Biochemist: The target is the lysozyme inhibitor LprI-like N-terminal domain-containing protein from Acinetobacter.

Target sequence: MYLKYWALGLVLALPIQAQAMGYSTDYISCMNAAGTHSASLANCMQSEFSKQDDRLKSLFKQTLDLYSDKEKKAQKKYQKQWLKQRSQQCDKAQKSVSDDYKMKYYNCALKQTVNRANSLEKLTYRL

Starting minibinder: MEKEFKKMLEKLKKEDPSAYKEIKKAIKEGDETMVRIALFANSDDSDMTAKEIQEFIEFLKKQ

Structure prediction before any mutation:
């Protein structure tokens, strides 16, 4: 009986929710109010990036407990390199347009940071 | 601009079909804010402005 309900419920597509993607409710409200205004969009993304960067740092600290002492050193090195690559990639993104450079930068930084934080969060659930 | 939008649509369908399904669902539900958020989250660092992103949304609504 319970297996029937699990099988039926698992195949249904869930609606897109920004919270399920890892975004805060403040980000959703900010983006709604910003519409297509580039400066307002950039401010929303910058504010959310700050929150997601803090979330990433916290999740990375939690995931270190999953590793041996030898592997902790490698993970810290990888995280440092990943942060540098994020900065380099997002600098390139903002240079591709004469306008909207702030929005381009923070969209890039936010996108990568949320994806990385979500990936680390999935590791904590495997325990 | 429509030729560029068709290329972007084909790339999205091929490379991230689950994101495409989520975007279609948000369009069907009339949740344009979620469509914008999803497109920004799944962009390939395109040179698109905020206005061009909105134009792409209008293109997707017609597909």
């Amino acid at each position: 009986m319970y297996l029937k309900y699990w099988a039926l419920g698992l195949v249904l597509a869930l609606p897109i929710q920004a919270q399920a993607m890892g975004y805060s409710t403040d980000y959703i409200s900010c983006m709604n109010a910003a519409g297509t205004h580039s400066a307002s969009l950039a401010n929303c993304m910058q504010s959310e990036f700050s929150k997601q960067d803090d979330r990433l740092k916290s999740l990375f600290k939690q995931t270190l407990d999953l590793y041996s002492d030898k592997e902790k050193k490698a993970q810290k090195k990888y995280q440092k390199q990943w942060l540098k690559q994020r900065s380099q990639q997002c600098d390139k993104a903002q240079k591709s347009v004469s306008d909207d450079y702030k929005m381009k930068y923070y969209n890039c930084a936010l996108k990568q940071t949320v994806n990385r934080a979500n990936s680390l969060e999935k590791l904590t659930y495997r325990l | 601009m429509e030729k560029e939008f068709k290329k972007m649509l084909e790339k999205l369908k091929k490379e991230d079909p689950s994101a495409y399904k989520e975007i279609k669902k948000a369009i069907k539900e009339g949740d344009e804010t979620m469509v914008r958020i999803a497109l920004f989250a799944n962009s390939d660092d395109s040179d698109m402005t905020a206005k061009e992103i909105q134009e792409f949304i209008e293109f997707l609504k017609k597909q």

Structural biologist: All structures and effects on binding here are computer predictions, not laboratory measurements.

Biochemist: What happens when the binder's loop takes Ser46 to Arg and Asp47 to Pro?

Structural biologist: The pair is predicted to be neutral, so the starting design remains the incumbent, our best so far. Pro47 rests against target Lys104, but position 46 loses its backbone hydrogen bond to that lysine, perhaps an even trade.

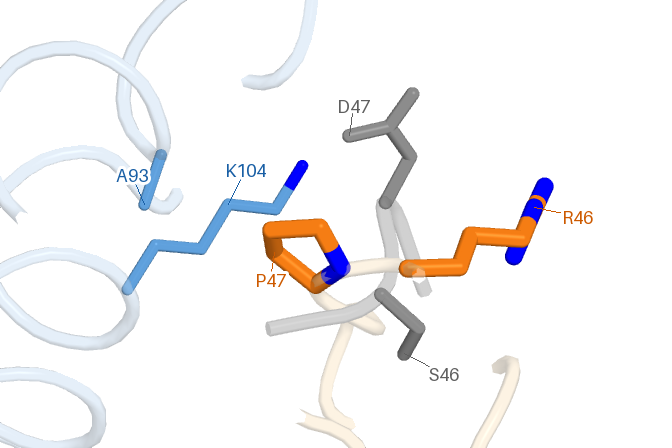
Ser46 to Arg and Asp47 to Pro near target Ala93 and Lys104, old binder overlaid on the new pose, with old side chains gray, new ones orange and target residues blue. These views use one predicted model apiece and draw its polar contacts as dashes; the description keeps to bonds found in a majority of the models.

Biochemist: And Ile23 to Glu with Lys25 to Arg, in helix 2?

Structural biologist: That mutant is less likely to bind, by the model, and cannot be placed reliably. Lys25 originally touches target Leu14. Ile23 has no stable target contact, so a charge there might instead disturb the binder's fold.

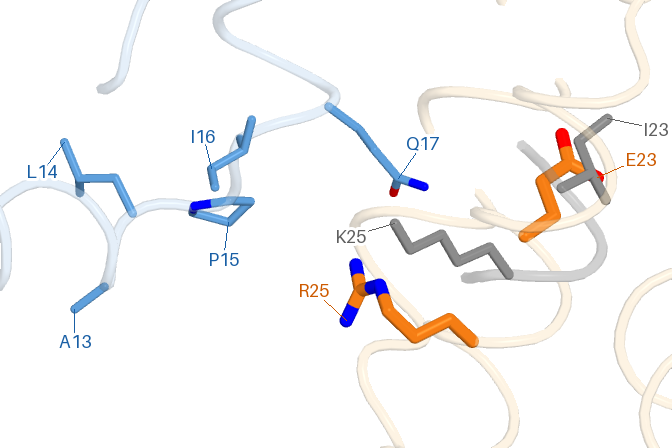
Ile23 to Glu and Lys25 to Arg, with target Leu14 and its neighbours.

Biochemist: What about Met1 to Gln, at the binder's N-terminus?

Structural biologist: It is predicted to be helpful and gives a new incumbent. Neither residue holds a target contact, so the interface offers no explanation.

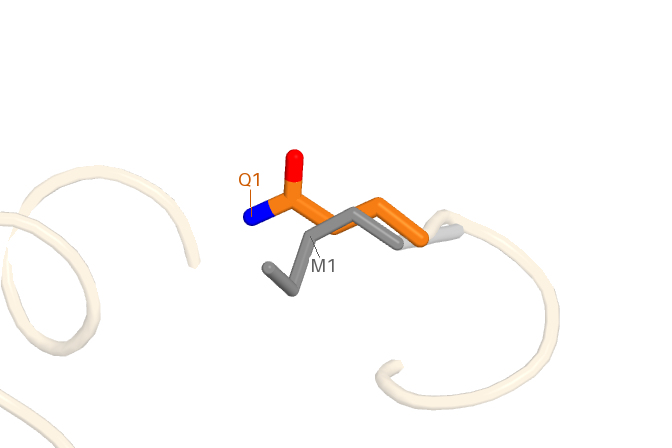
Met1 to Gln, with no target residue nearby.

Biochemist: How about Arg36 to Asn in helix 3, with Asp47 to Glu?

Structural biologist: Binding becomes far less likely, by the model, with no dependable pose. In the incumbent, Arg36 hydrogen-bonds to the backbone of target Gly35, and Asp47 makes a backbone hydrogen bond with target Lys104. Asparagine may be too short to replace arginine.

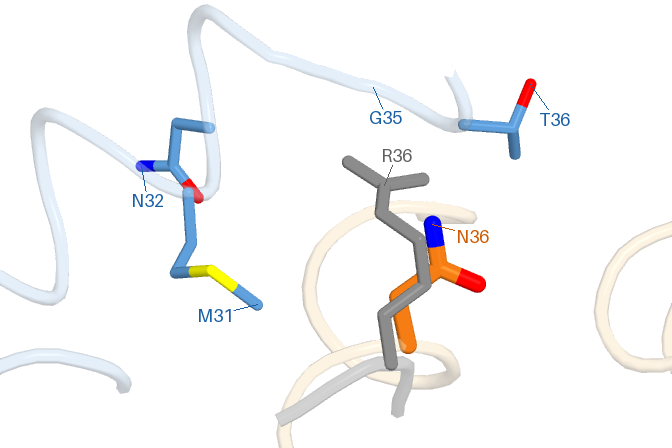
Arg36 to Asn beside target Gly35 and Thr36.

Biochemist: Ile37 to Phe in helix 3, with Met48 to Asp in the loop?

Structural biologist: Together they are predicted to be very harmful, leaving the pose uncertain. Ile37 nestles among target Tyr23, Tyr27, Ile28 and Met31, where a ring may not fit. Met48 only grazes target Met103 and Lys104, but a charge there could also contribute.

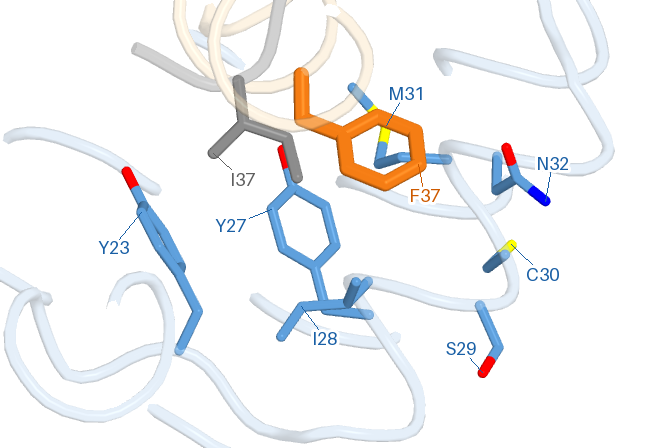
Ile37 to Phe, overlaid on the earlier pose, among target Tyr23, Tyr27, Ile28 and Met31.

Biochemist: What do Glu29 to Ala in helix 2 and Ala38 to Val in helix 3 do?

Structural biologist: They make binding more likely, by the model, and both are kept. Position 29 gives up a marginal contact with target Gln17, which binder Glu22 now lies against. Val38, like alanine, just brushes target Met21, so neither change clearly explains the gain.

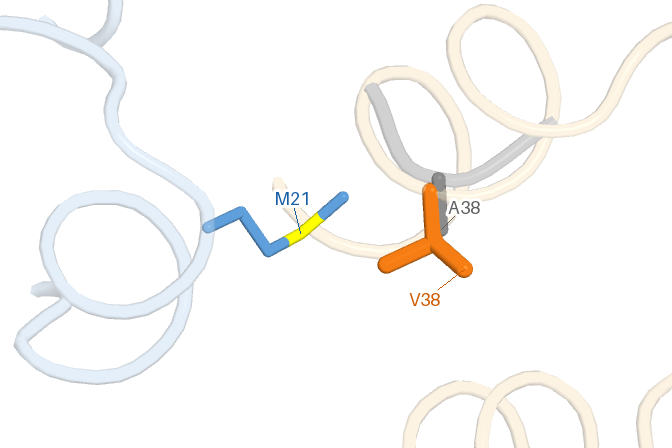
Ala38 to Val beside target Met21.

Biochemist: And Ile37 to Thr, with Ala50 to Glu in helix 4?

Structural biologist: This mutant is much less likely to bind, by the model. The binder shifts: Thr37 meets target Phe49 instead of the patch around Tyr23, and position 50 leaves target Met103. Both changes add polarity at hydrophobic contacts, which may undo the original pose.

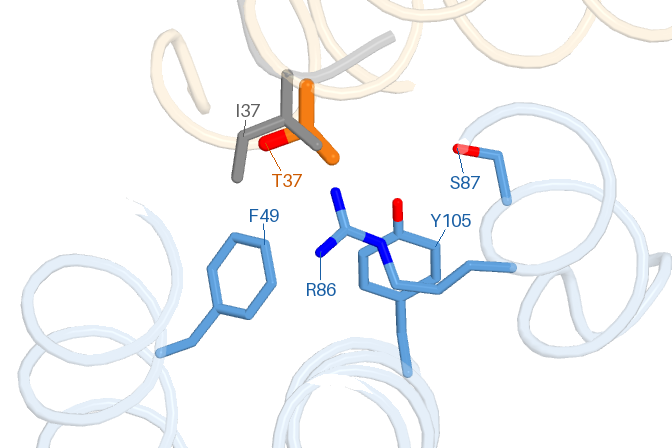
Ile37 to Thr near target Phe49 and Tyr105, old binder overlaid on the new pose.

Biochemist: What about Arg36 to Glu with Val38 to Ile?

Structural biologist: The predicted harm is large, and no convincing pose emerges. Glutamate cannot donate arginine's hydrogen bond to target Gly35, a plausible cause, though extra bulk near target Met21 is not excluded.

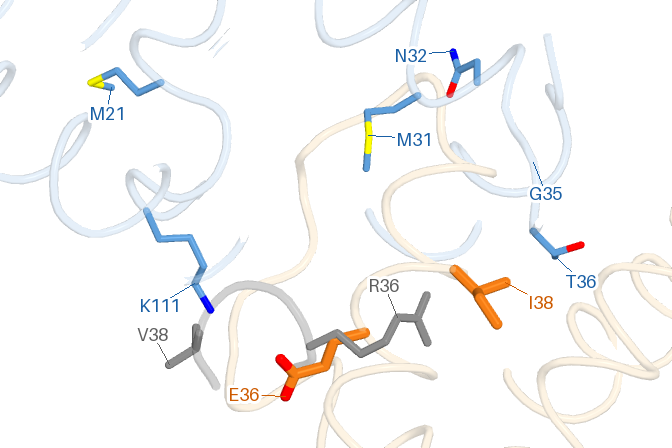
Arg36 to Glu and Val38 to Ile, with target Met21 and Gly35.

Biochemist: Ser43 to Tyr in the loop, with Ala50 to Asp?

Structural biologist: By the model, this mutant is far less likely to bind, and its placement is unresolved. Ser43 hydrogen-bonds with target Asn107 and Lys111, where tyrosine may be crowded. Aspartate would bring charge to alanine's nonpolar contact with target Met103.

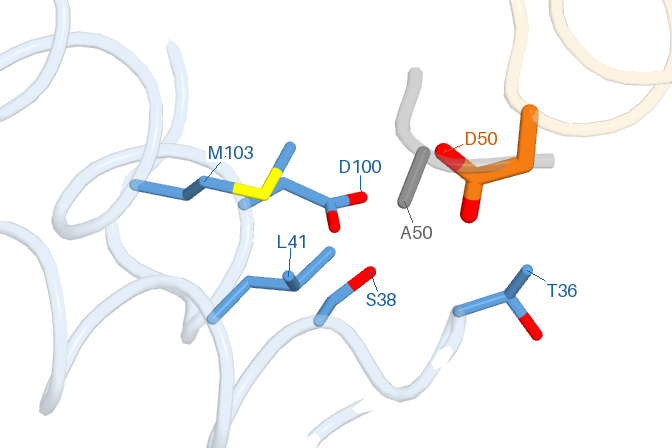
Ala50 to Asp near target Asp100 and Met103.

Biochemist: How about Ser46 to Asp with Ala50 to Leu?

Structural biologist: The pair is predicted to be helpful and joins the incumbent. Where alanine reaches only target Met103, leucine also covers Thr36, Ser38 and Leu41 and makes a backbone hydrogen bond with Asp100. Binder Met48 gains one with target Lys104. Position 46 has no lasting contact either way, so fuller packing at 50 seems the likelier cause, though it is not isolated.

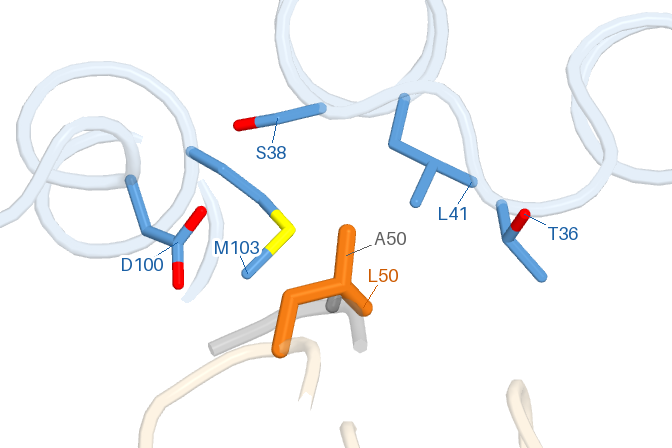
Ala50 to Leu among target Thr36, Ser38, Leu41, Asp100 and Met103.

Biochemist: What does Arg36 to Phe do?

Structural biologist: On its own it is predicted to be very harmful, with no trustworthy pose. The ring cannot hydrogen-bond to the backbone of target Gly35, suggesting that bulk is no substitute for arginine's polar tip.

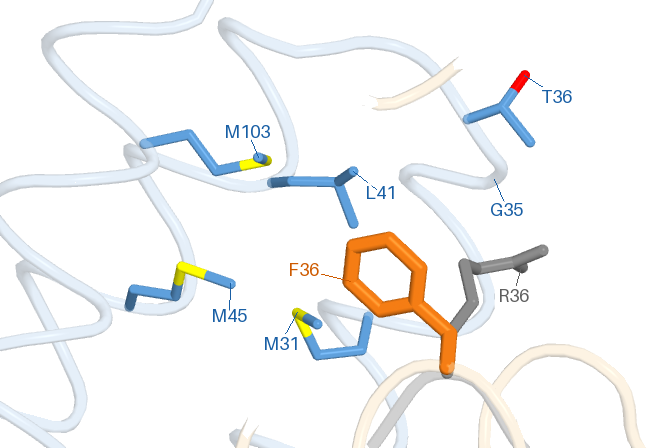
Arg36 to Phe, overlaid on the earlier pose, near target Met31, Gly35 and Thr36.

Biochemist: And Asp16 to Lys in a loop, with Glu32 to Asp in helix 3?

Structural biologist: This mutant is more likely to bind, by the model, and becomes the incumbent. Neither position engages the target steadily, before or after. Binder Arg36 gains packing against target Thr36, so the effect may be indirect.

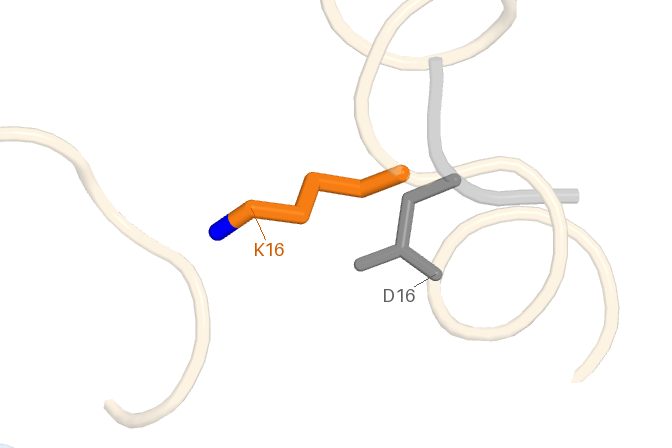
Asp16 to Lys, with no target residue nearby.

Biochemist: Met34 to Lys, in helix 3?

Structural biologist: It is predicted to be harmless but no improvement, so methionine stays. Its packing against target Pro15 and Ala18 disappears with lysine, suggesting that contact is dispensable.

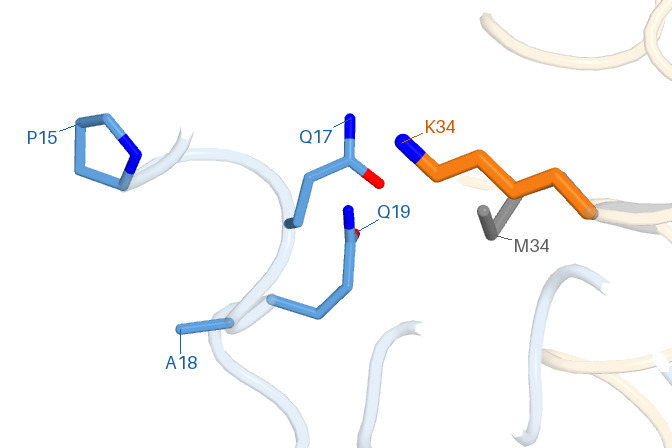
Met34 to Lys near target Pro15 and Ala18.

Biochemist: What about Glu22 to Ile in helix 2, with Leu50 to Ile?

Structural biologist: Binding is about as likely as before, by the model, and the incumbent stands. Either residue at 22 only skims target Gln17. Ile50 loses target Ser38 but keeps leucine's other partners, apparently enough despite some contacts lost elsewhere.

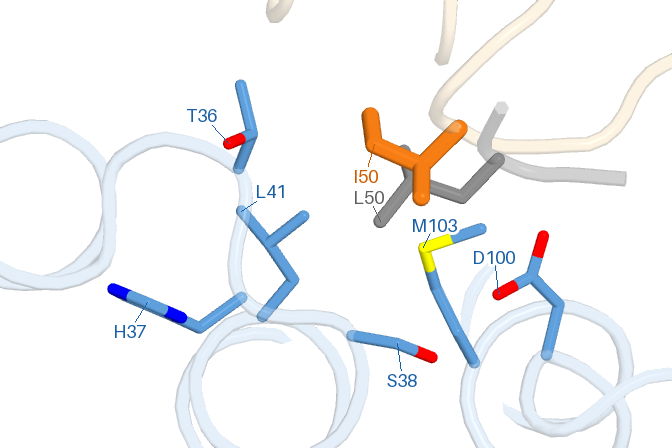
Leu50 to Ile among target Thr36, Ser38, Leu41 and Met103.

Biochemist: How does Val38 to Glu fare?

Structural biologist: The prediction is neutral, and valine is retained. Valine hardly reaches target Met21, whereas glutamate lies against it and hydrogen-bonds to target Gln17. The cost of taking water from a charged group may cancel that gain.

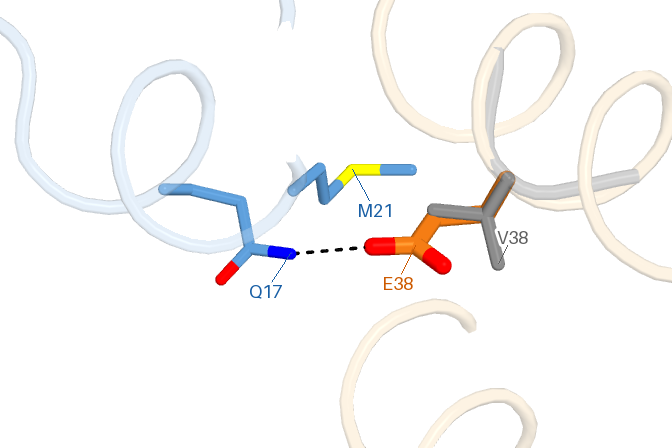
Val38 to Glu beside target Gln17 and Met21.

Biochemist: And Met34 to Val with Leu50 to Glu?

Structural biologist: They are predicted to be strongly harmful. Position 34 trades target Pro15 and Ala18 for Gln17. Glu50 keeps leucine's packing partners but puts negative charge near target Asp100, and binder Arg36 and Met48 lose their hydrogen bonds. Since position 34 tolerates lysine, repulsion at 50 is the stronger suspect.

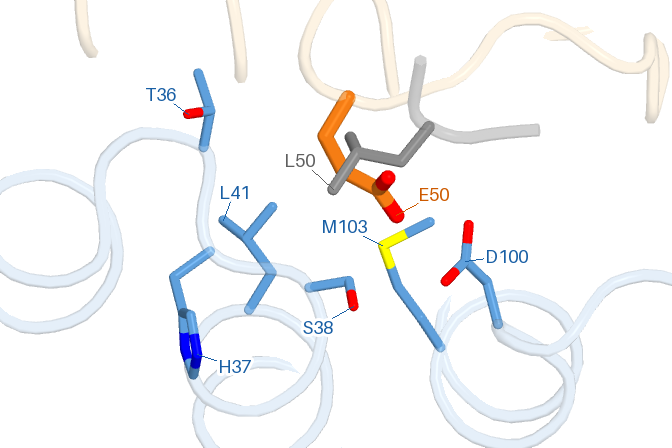
Leu50 to Glu near target Leu41, Asp100 and Met103.

Biochemist: What about Ala41 to Val in helix 3, with Asp45 to Met in the loop?

Structural biologist: The model makes this mutant far less likely to bind. Val41 adds target Met21 to alanine's contact with Tyr23, but binder Ile37 loses that tyrosine. Met45 replaces a salt bridge to target Lys111 with a backbone hydrogen bond to Lys104. Crowding, the lost charge pair or both could be responsible.

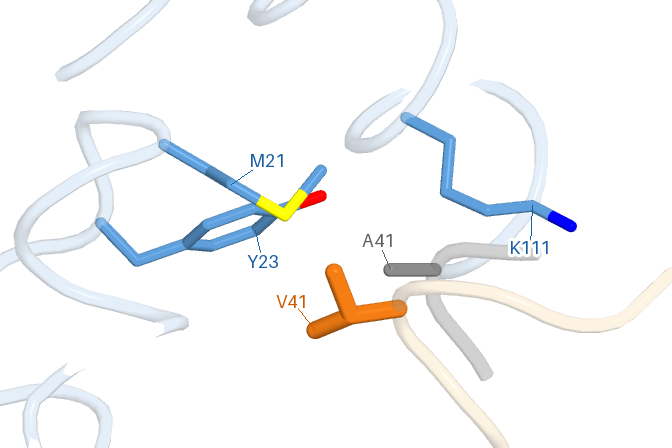
Ala41 to Val near target Met21, Tyr23 and Lys111.

Biochemist: Which design comes out best overall?

Structural biologist: The one carrying Met1 to Gln, Asp16 to Lys, Glu29 to Ala, Glu32 to Asp, Ala38 to Val, Ser46 to Asp and Ala50 to Leu. By the model, it is far more likely to bind than the start, with a confidently predicted interface.

Final sequence: QEKEFKKMLEKLKKEKPSAYKEIKKAIKAGDDTMVRIVLFANSDDDDMTLKEIQEFIEFLKKQ

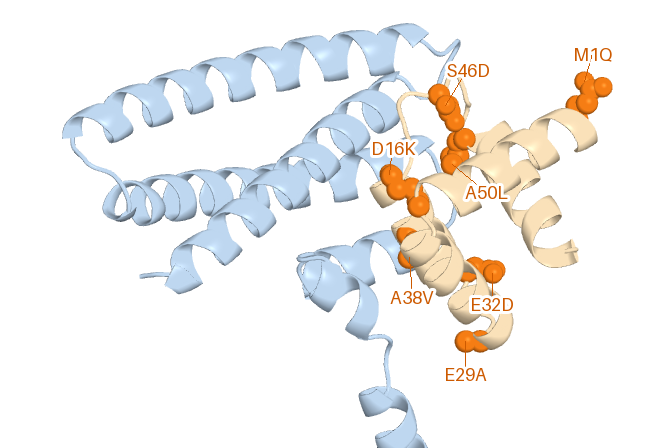
The final complex, target pale blue and binder pale orange, with changed side chains as orange spheres.

Biochemist: So what does this target want from a binder?

Structural biologist: The predictions favor a hydrophobic face on helix 3. Binder Ile37 meets target Tyr23, Ile28 and Met31, with small Ala41 alongside. Binder Phe40, never varied, covers target Met31, Leu41, Met45, Met103 and Asn107. On helix 4, leucine or isoleucine at 50 suits target Leu41 and Met103.

Around that core they favor polar anchors: Arg36 for the backbone of target Gly35, Ser43 and Asp45 for target Lys111, and a backbone hydrogen bond from the loop to target Lys104. Binder positions 34 and 38 can each tolerate a charge. The predictions argue against replacing Arg36 and, on the evidence of paired changes only, against acidic residues at 50, aromatic or polar ones at 37, extra bulk at 41 or 43, and losing the charge at 45.